Engineer: The target is an archaeal CRISPR locus-related DNA-binding protein, or possibly one domain of it: MRKTIMVTLGYTEWPVVSSLVKHGLESGDRIVTIIPSKSDARSAAAIQEIRNFLSKFSPGVSLEVLTVDVTKFEQAVATVLKRLFKEKKEGRNVIVNLSGGMRILILETYTALLLSGSAAVSEIVTEDKQELALPSLSTVSVLSLLKESDLRVLEAAKNSESVVALAKTARLPLATAYRRVVALEKMGLLATVKRDRVRTVSLTALGRVILEVFPEK

The starting design is an 89-residue minibinder: MSKFKKKKFKNPEALKKRGKEIKKKAEKLKELKNSKNGDKEEIKKLKEELEEDKEDFLAQVERKKHDKDWEGVVSFTMIVILIMQQVLK

Where do they meet?

Analyst: The binder's third helix lies against a largely hydrophobic target surface that includes W14, V17, L20, V21, F53 and F57, with charged residues such as E26, K56 and K129 around it. Every structure and binding effect here is computed, and none is measured.

Engineer: Each trial makes replacements in the incumbent, the best design so far. Take M78F+L82R. Binder M78 rests on target W14, S18 and V21, and binder L82 on target V17, L20, V21 and F53. Does the pair help, hurt or make no difference?

Analyst: It hurts badly in the prediction, and no reliable bound arrangement emerges. Arginine's charge probably suits that hydrophobic patch poorly, though phenylalanine's bulk could also contribute.

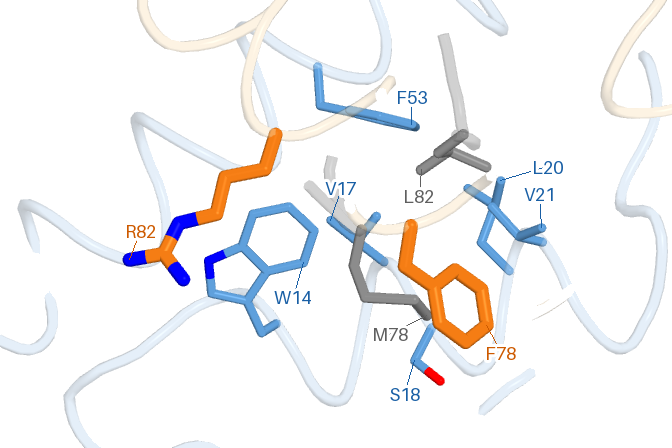
M78F+L82R near target W14, V17, V21 and F53, with old side chains gray, new ones orange and target residues blue. Dashes in these pictures mark polar contacts in a single prediction; a bond that most other predictions lack is treated as absent in the text.

Engineer: In I81V+K89Y, I81 touches target V21, while K89 makes a salt bridge with target E26 and a hydrogen bond to the target backbone at L25. True or false: this makes a weaker binder.

Analyst: True, it is predicted to be weaker. V81 still reaches target V21, but Y89 finds no lasting partner. Losing lysine's polar contacts is a plausible cause, although the shorter valine may share the blame.

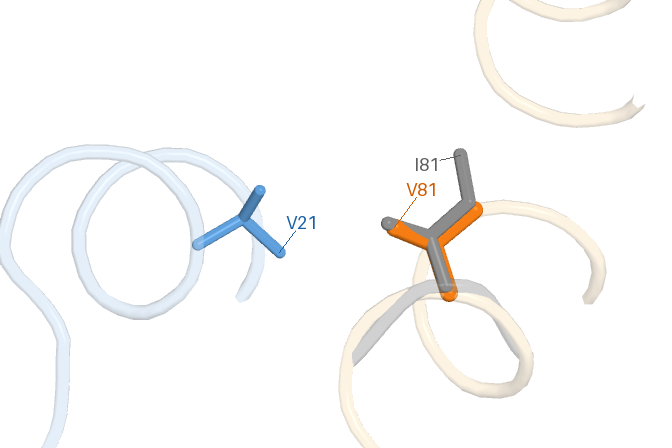
I81V beside target V21.

Engineer: Binder Q86 lies against target L25 and F53 and hydrogen-bonds to target S58. Would Q86G compromise the hold?

Analyst: Yes, severely, according to the prediction, which cannot place the binder with confidence. Glycine removes the side chain that made those contacts, and its flexibility may also destabilize the helix.

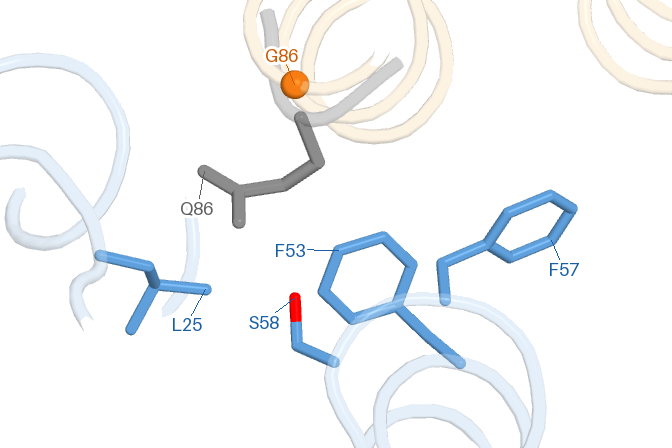
Q86G with target L25, F53, F57 and S58.

Engineer: Next is K30F+E71D. K30, in the first helix, touches target F57 and hydrogen-bonds to the backbone of target K56. E71 forms a salt bridge with target K129. Would this variant bind less well than the incumbent?

Analyst: No, it is predicted to bind better and becomes the incumbent. F30 gives up the hydrogen bond but lies against target K56 and F57, while D71 keeps the salt bridge. A ring may suit that nonpolar surface, but neither replacement can be credited alone.

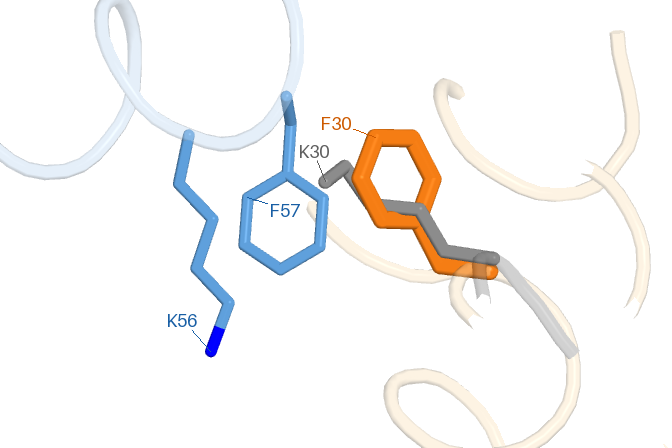
K30F beside target K56 and F57.

Engineer: Binder H66, in a loop, touches target D128 and hydrogen-bonds to its backbone. Binder I83 sits against target F53 and F57. After H66N+I83F, how well does it bind?

Analyst: Probably far less well, and the modelled placement becomes unreliable. A new ring might crowd the target's phenylalanines, or asparagine might fail to hold the loop in place.

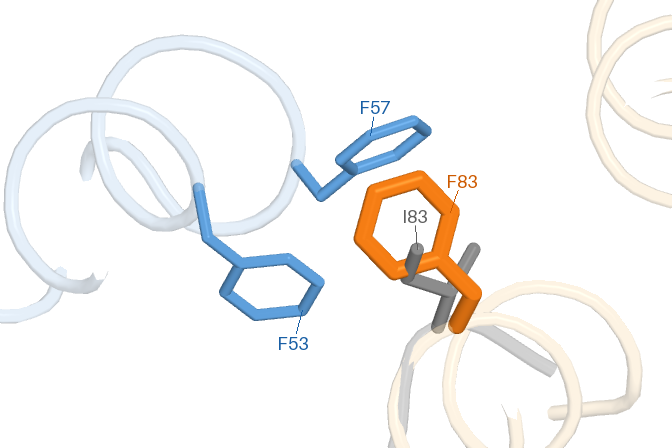
I83F next to target F53 and F57.

Engineer: Binder S75 only grazes target W14. Would you expect S75F to help engagement?

Analyst: Yes, it should help, and it joins the incumbent. F75 reaches target E13, W14, V17, A46 and E49, apparently filling space that serine leaves empty. Binder K65 now touches target W14, and binder H66 touches target K129. The predicted gain comes even though D71 loses its salt bridge and M78 its contact with target W14.

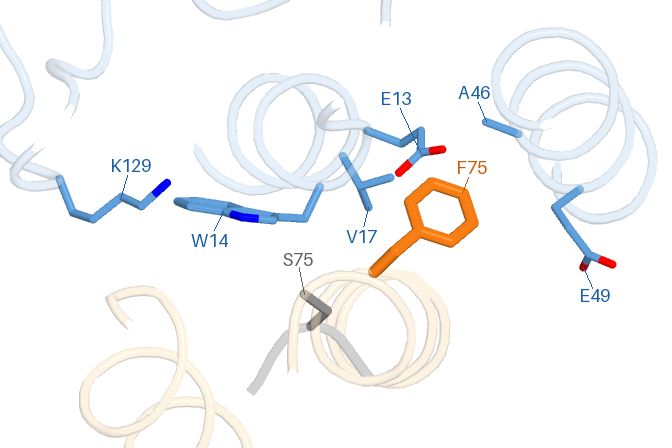
S75F among target E13, W14, V17, A46 and E49.

Engineer: How do you rate I79A+I83V? I79 rests on target V17, and I83 on target F53 and F57.

Analyst: It hurts predicted binding greatly. A79 hardly reaches target V17, though V83 keeps both aromatic partners. Binder K65 and V74 leave target W14, and new contacts elsewhere, including D71's restored salt bridge, do not compensate. Shrinking both side chains probably leaves the hydrophobic interface underfilled.

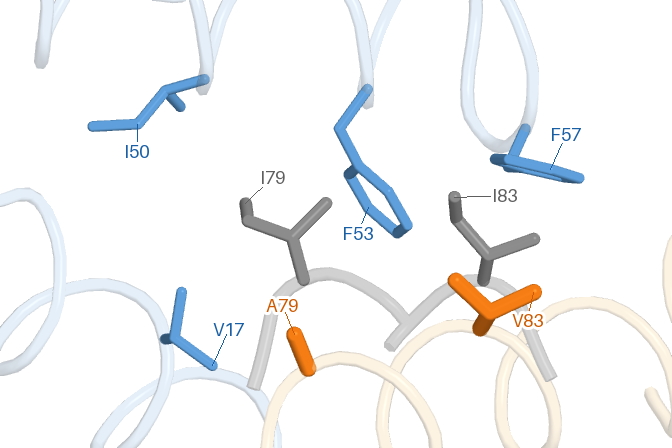
I79A+I83V with target V17, I50, F53 and F57.

Engineer: F30 now touches target F57, and Q86 touches target F53 while hydrogen-bonding to target S58. True or false: F30Y+Q86M weakens binding.

Analyst: True, the prediction is far weaker, with no trustworthy pose. Methionine cannot reproduce glutamine's hydrogen bond, which would fit the glycine result, but tyrosine's added hydroxyl cannot be ruled out.

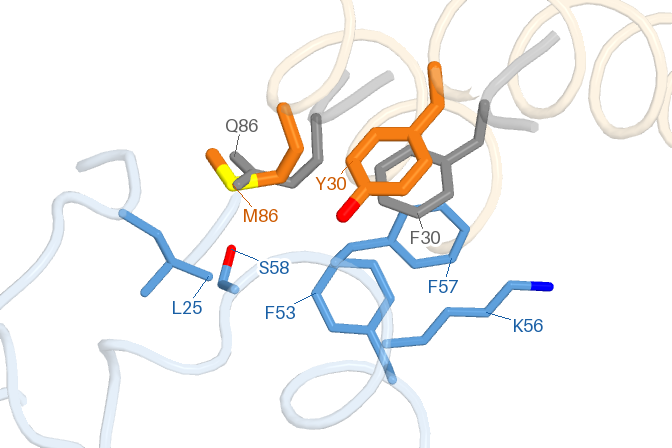
F30Y+Q86M near target F53, K56, F57 and S58.

Engineer: Would F30M+L82M loosen the hold? F30 lies against target F57, and L82 against target V17, L20, V21 and F53.

Analyst: Yes, it likely would. Yet M82 keeps leucine's partners, and M30 touches target K56 and F57, so the contacts do not explain the decline. Methionine's flexible chain may cost more to fix in place.

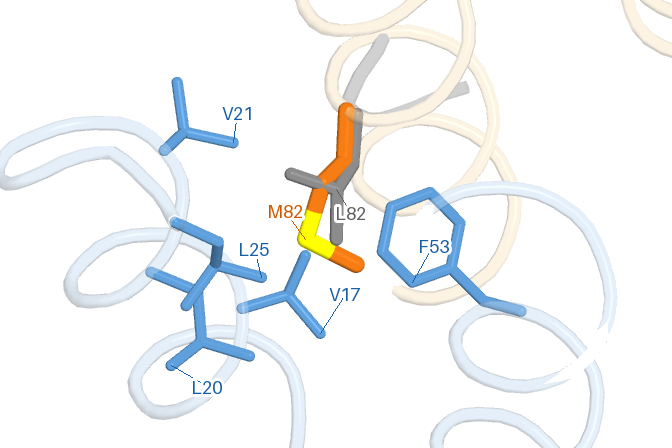
L82M among target V17, L20, V21, L25 and F53.

Engineer: L82Y replaces that same leucine against target V17, L20, V21 and F53. Would it bind less well than the incumbent?

Analyst: Yes, much less well by prediction, and no convincing complex forms. Tyrosine's rigid ring and polar tip are probably a poor match for a hydrophobic space that accommodates leucine.

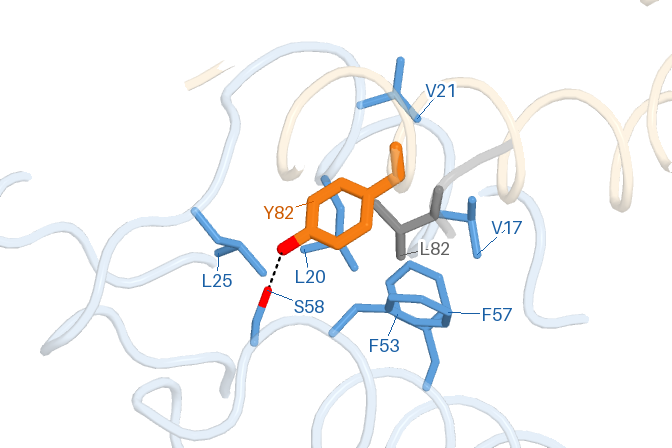
L82Y with target V17, L20, V21, F53 and F57.

Engineer: Binder I81 touches target V21. How well does the design bind after I81L?

Analyst: Probably less well. L81 only brushes target V21, and binder E27 loses its salt bridge with target K56, some distance away. The two side chains are isomers, so the position of the branch may matter for reaching that valine.

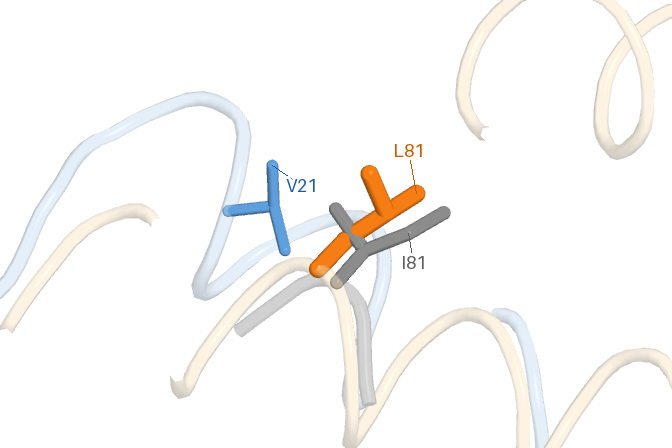
I81L beside target V21.

Engineer: Binder V74 rests on target W14, and binder K89 bonds with target E26 and the backbone of target L25. Should V74T+K89M help engagement?

Analyst: No, it should hinder it. T74 still touches target W14, but M89 loses both polar interactions and merely skims target L25. Both variants lacking this lysine decline, which suggests it matters, though each carries another replacement.

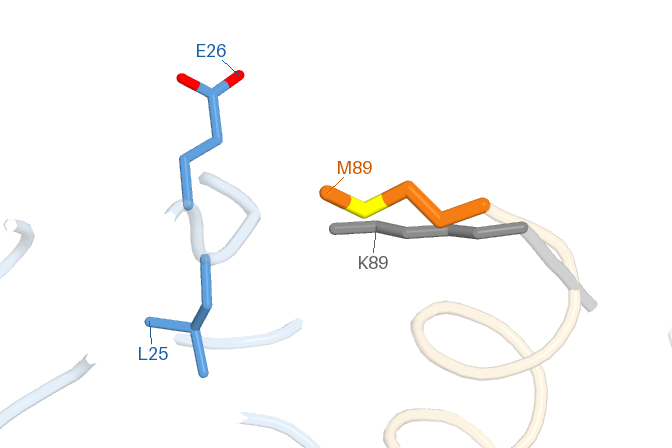
K89M near target L25 and E26.

Engineer: Binder K45, in the second helix, has no persistent contact with the target. Is K45R helpful, harmful or neutral?

Analyst: Neutral, as modelled, so the incumbent stays. R45 also makes no lasting contact, and keeping the same charge away from the interface probably changes little.

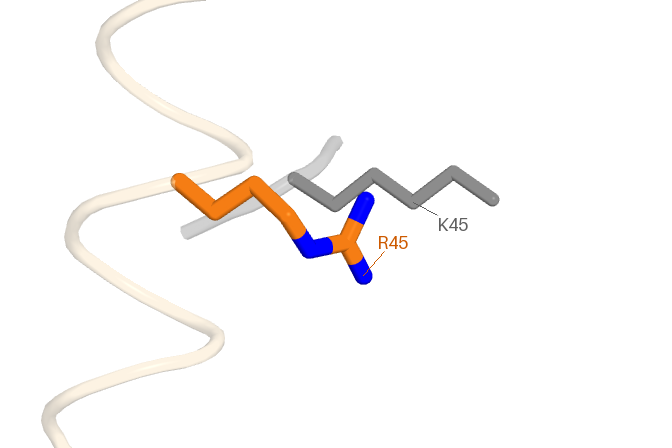
K45R, with no target residue close enough to be drawn.

Engineer: Back to L82 and its target partners V17, L20, V21 and F53. True or false: L82H makes a weaker binder.

Analyst: True, it is predicted to be far weaker, with no dependable placement. Burying histidine here would probably take its ring nitrogens out of water without offering them hydrogen-bond partners.

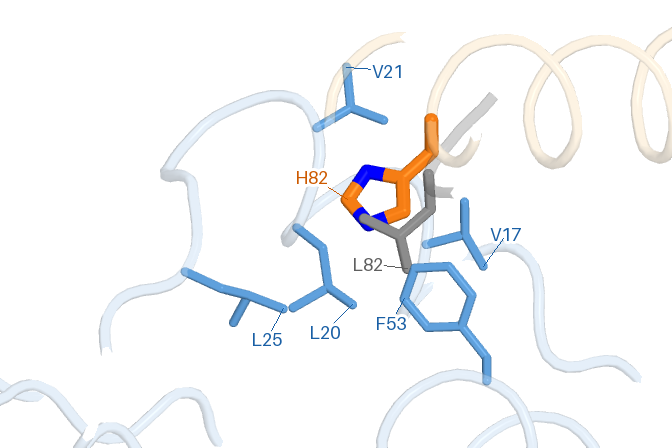
L82H among target V17, L20, V21, L25 and F53.

Engineer: Binder I79 leans on target V17. Is I79L likely to compromise the hold?

Analyst: Unlikely; the hold probably stays about the same, and the incumbent keeps I79. L79 makes only glancing contact with target V17 and E49. Similar hydrophobic bulk may be enough here, which also fits the decline of the pair containing alanine.

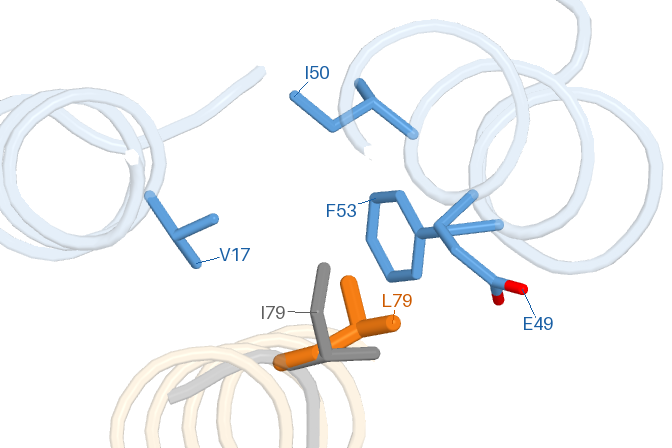
I79L with target V17, E49, I50 and F53.

Engineer: What about L82R alone, again replacing the leucine on target V17, L20, V21 and F53? Would it fall below the incumbent?

Analyst: Yes, far below in predicted binding, and again the pose is uncertain. Arginine is enough to do the damage, presumably because burying its charge is costly. It could account for the earlier M78F+L82R result, leaving the effect of M78F unknown.

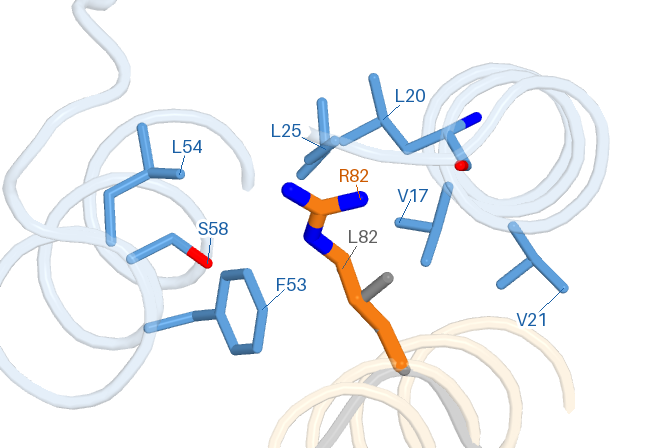
L82R, laid onto the earlier design's pose, near target V17, L20, V21 and F53.

Engineer: F30 touches target F57, and M78 now touches target V17, S18 and V21. After F30H+M78L, how well does it bind?

Analyst: Probably better, and both replacements enter the incumbent. H30 stays against target F57 and restores the hydrogen bond to the backbone of target K56. L78 touches target W14, V17 and S18. Binder D71 now touches and hydrogen-bonds to target W14, while binder L82 trades target V17 for L25. A ring that can hydrogen-bond and a closer fit around the tryptophan are both plausible reasons, and this trial cannot separate them.

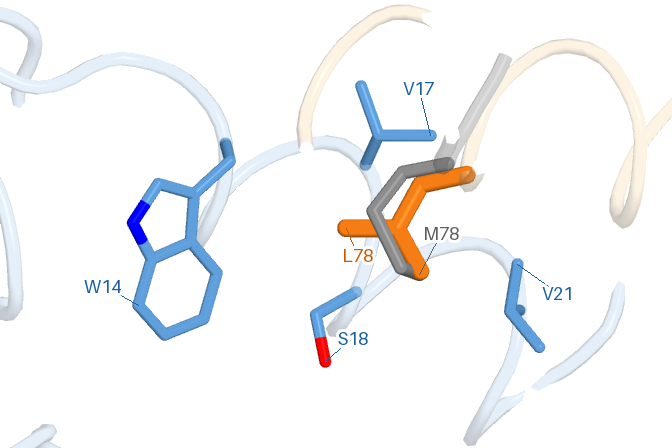
M78L with target W14, V17, S18 and V21.

Engineer: Which design comes out best overall?

Analyst: That one, which carries K30H+E71D+S75F+M78L relative to the start. It is predicted to bind far better than the starting design, with a confidently modelled interface. Its sequence is: MSKFKKKKFKNPEALKKRGKEIKKKAEKLHELKNSKNGDKEEIKKLKEELEEDKEDFLAQVERKKHDKDWDGVVFFTLIVILIMQQVLK

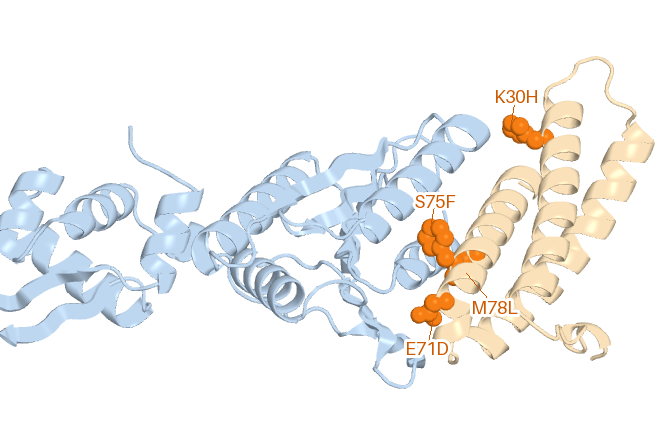
The whole final complex, with the target pale blue, the binder pale orange and side chains that differ from the start as orange spheres.

Engineer: So what does this target want from a binder?

Analyst: The predictions favor a helix with well-fitted hydrophobic side chains. Binder position 82 wants leucine against target L20, V21, L25 and F53. Phenylalanine at 75, the only gain traced to a single replacement, fills the space by target W14 and V17. Isoleucine beats leucine at 81, while either serves at 79. The best design also has L78 beside target W14 and I83 against target F53 and F57, though neither position is tested alone.

Around that core, the predictions favor polar anchors on the binder: Q86 for target S58 and, less certainly, K89 for target E26, H30 for the backbone of target K56 and D71 for target W14. They argue against charged or polar aromatic side chains at 82, glycine at 86, shrinking 79 and 83 together, and probably giving up the lysine at 89.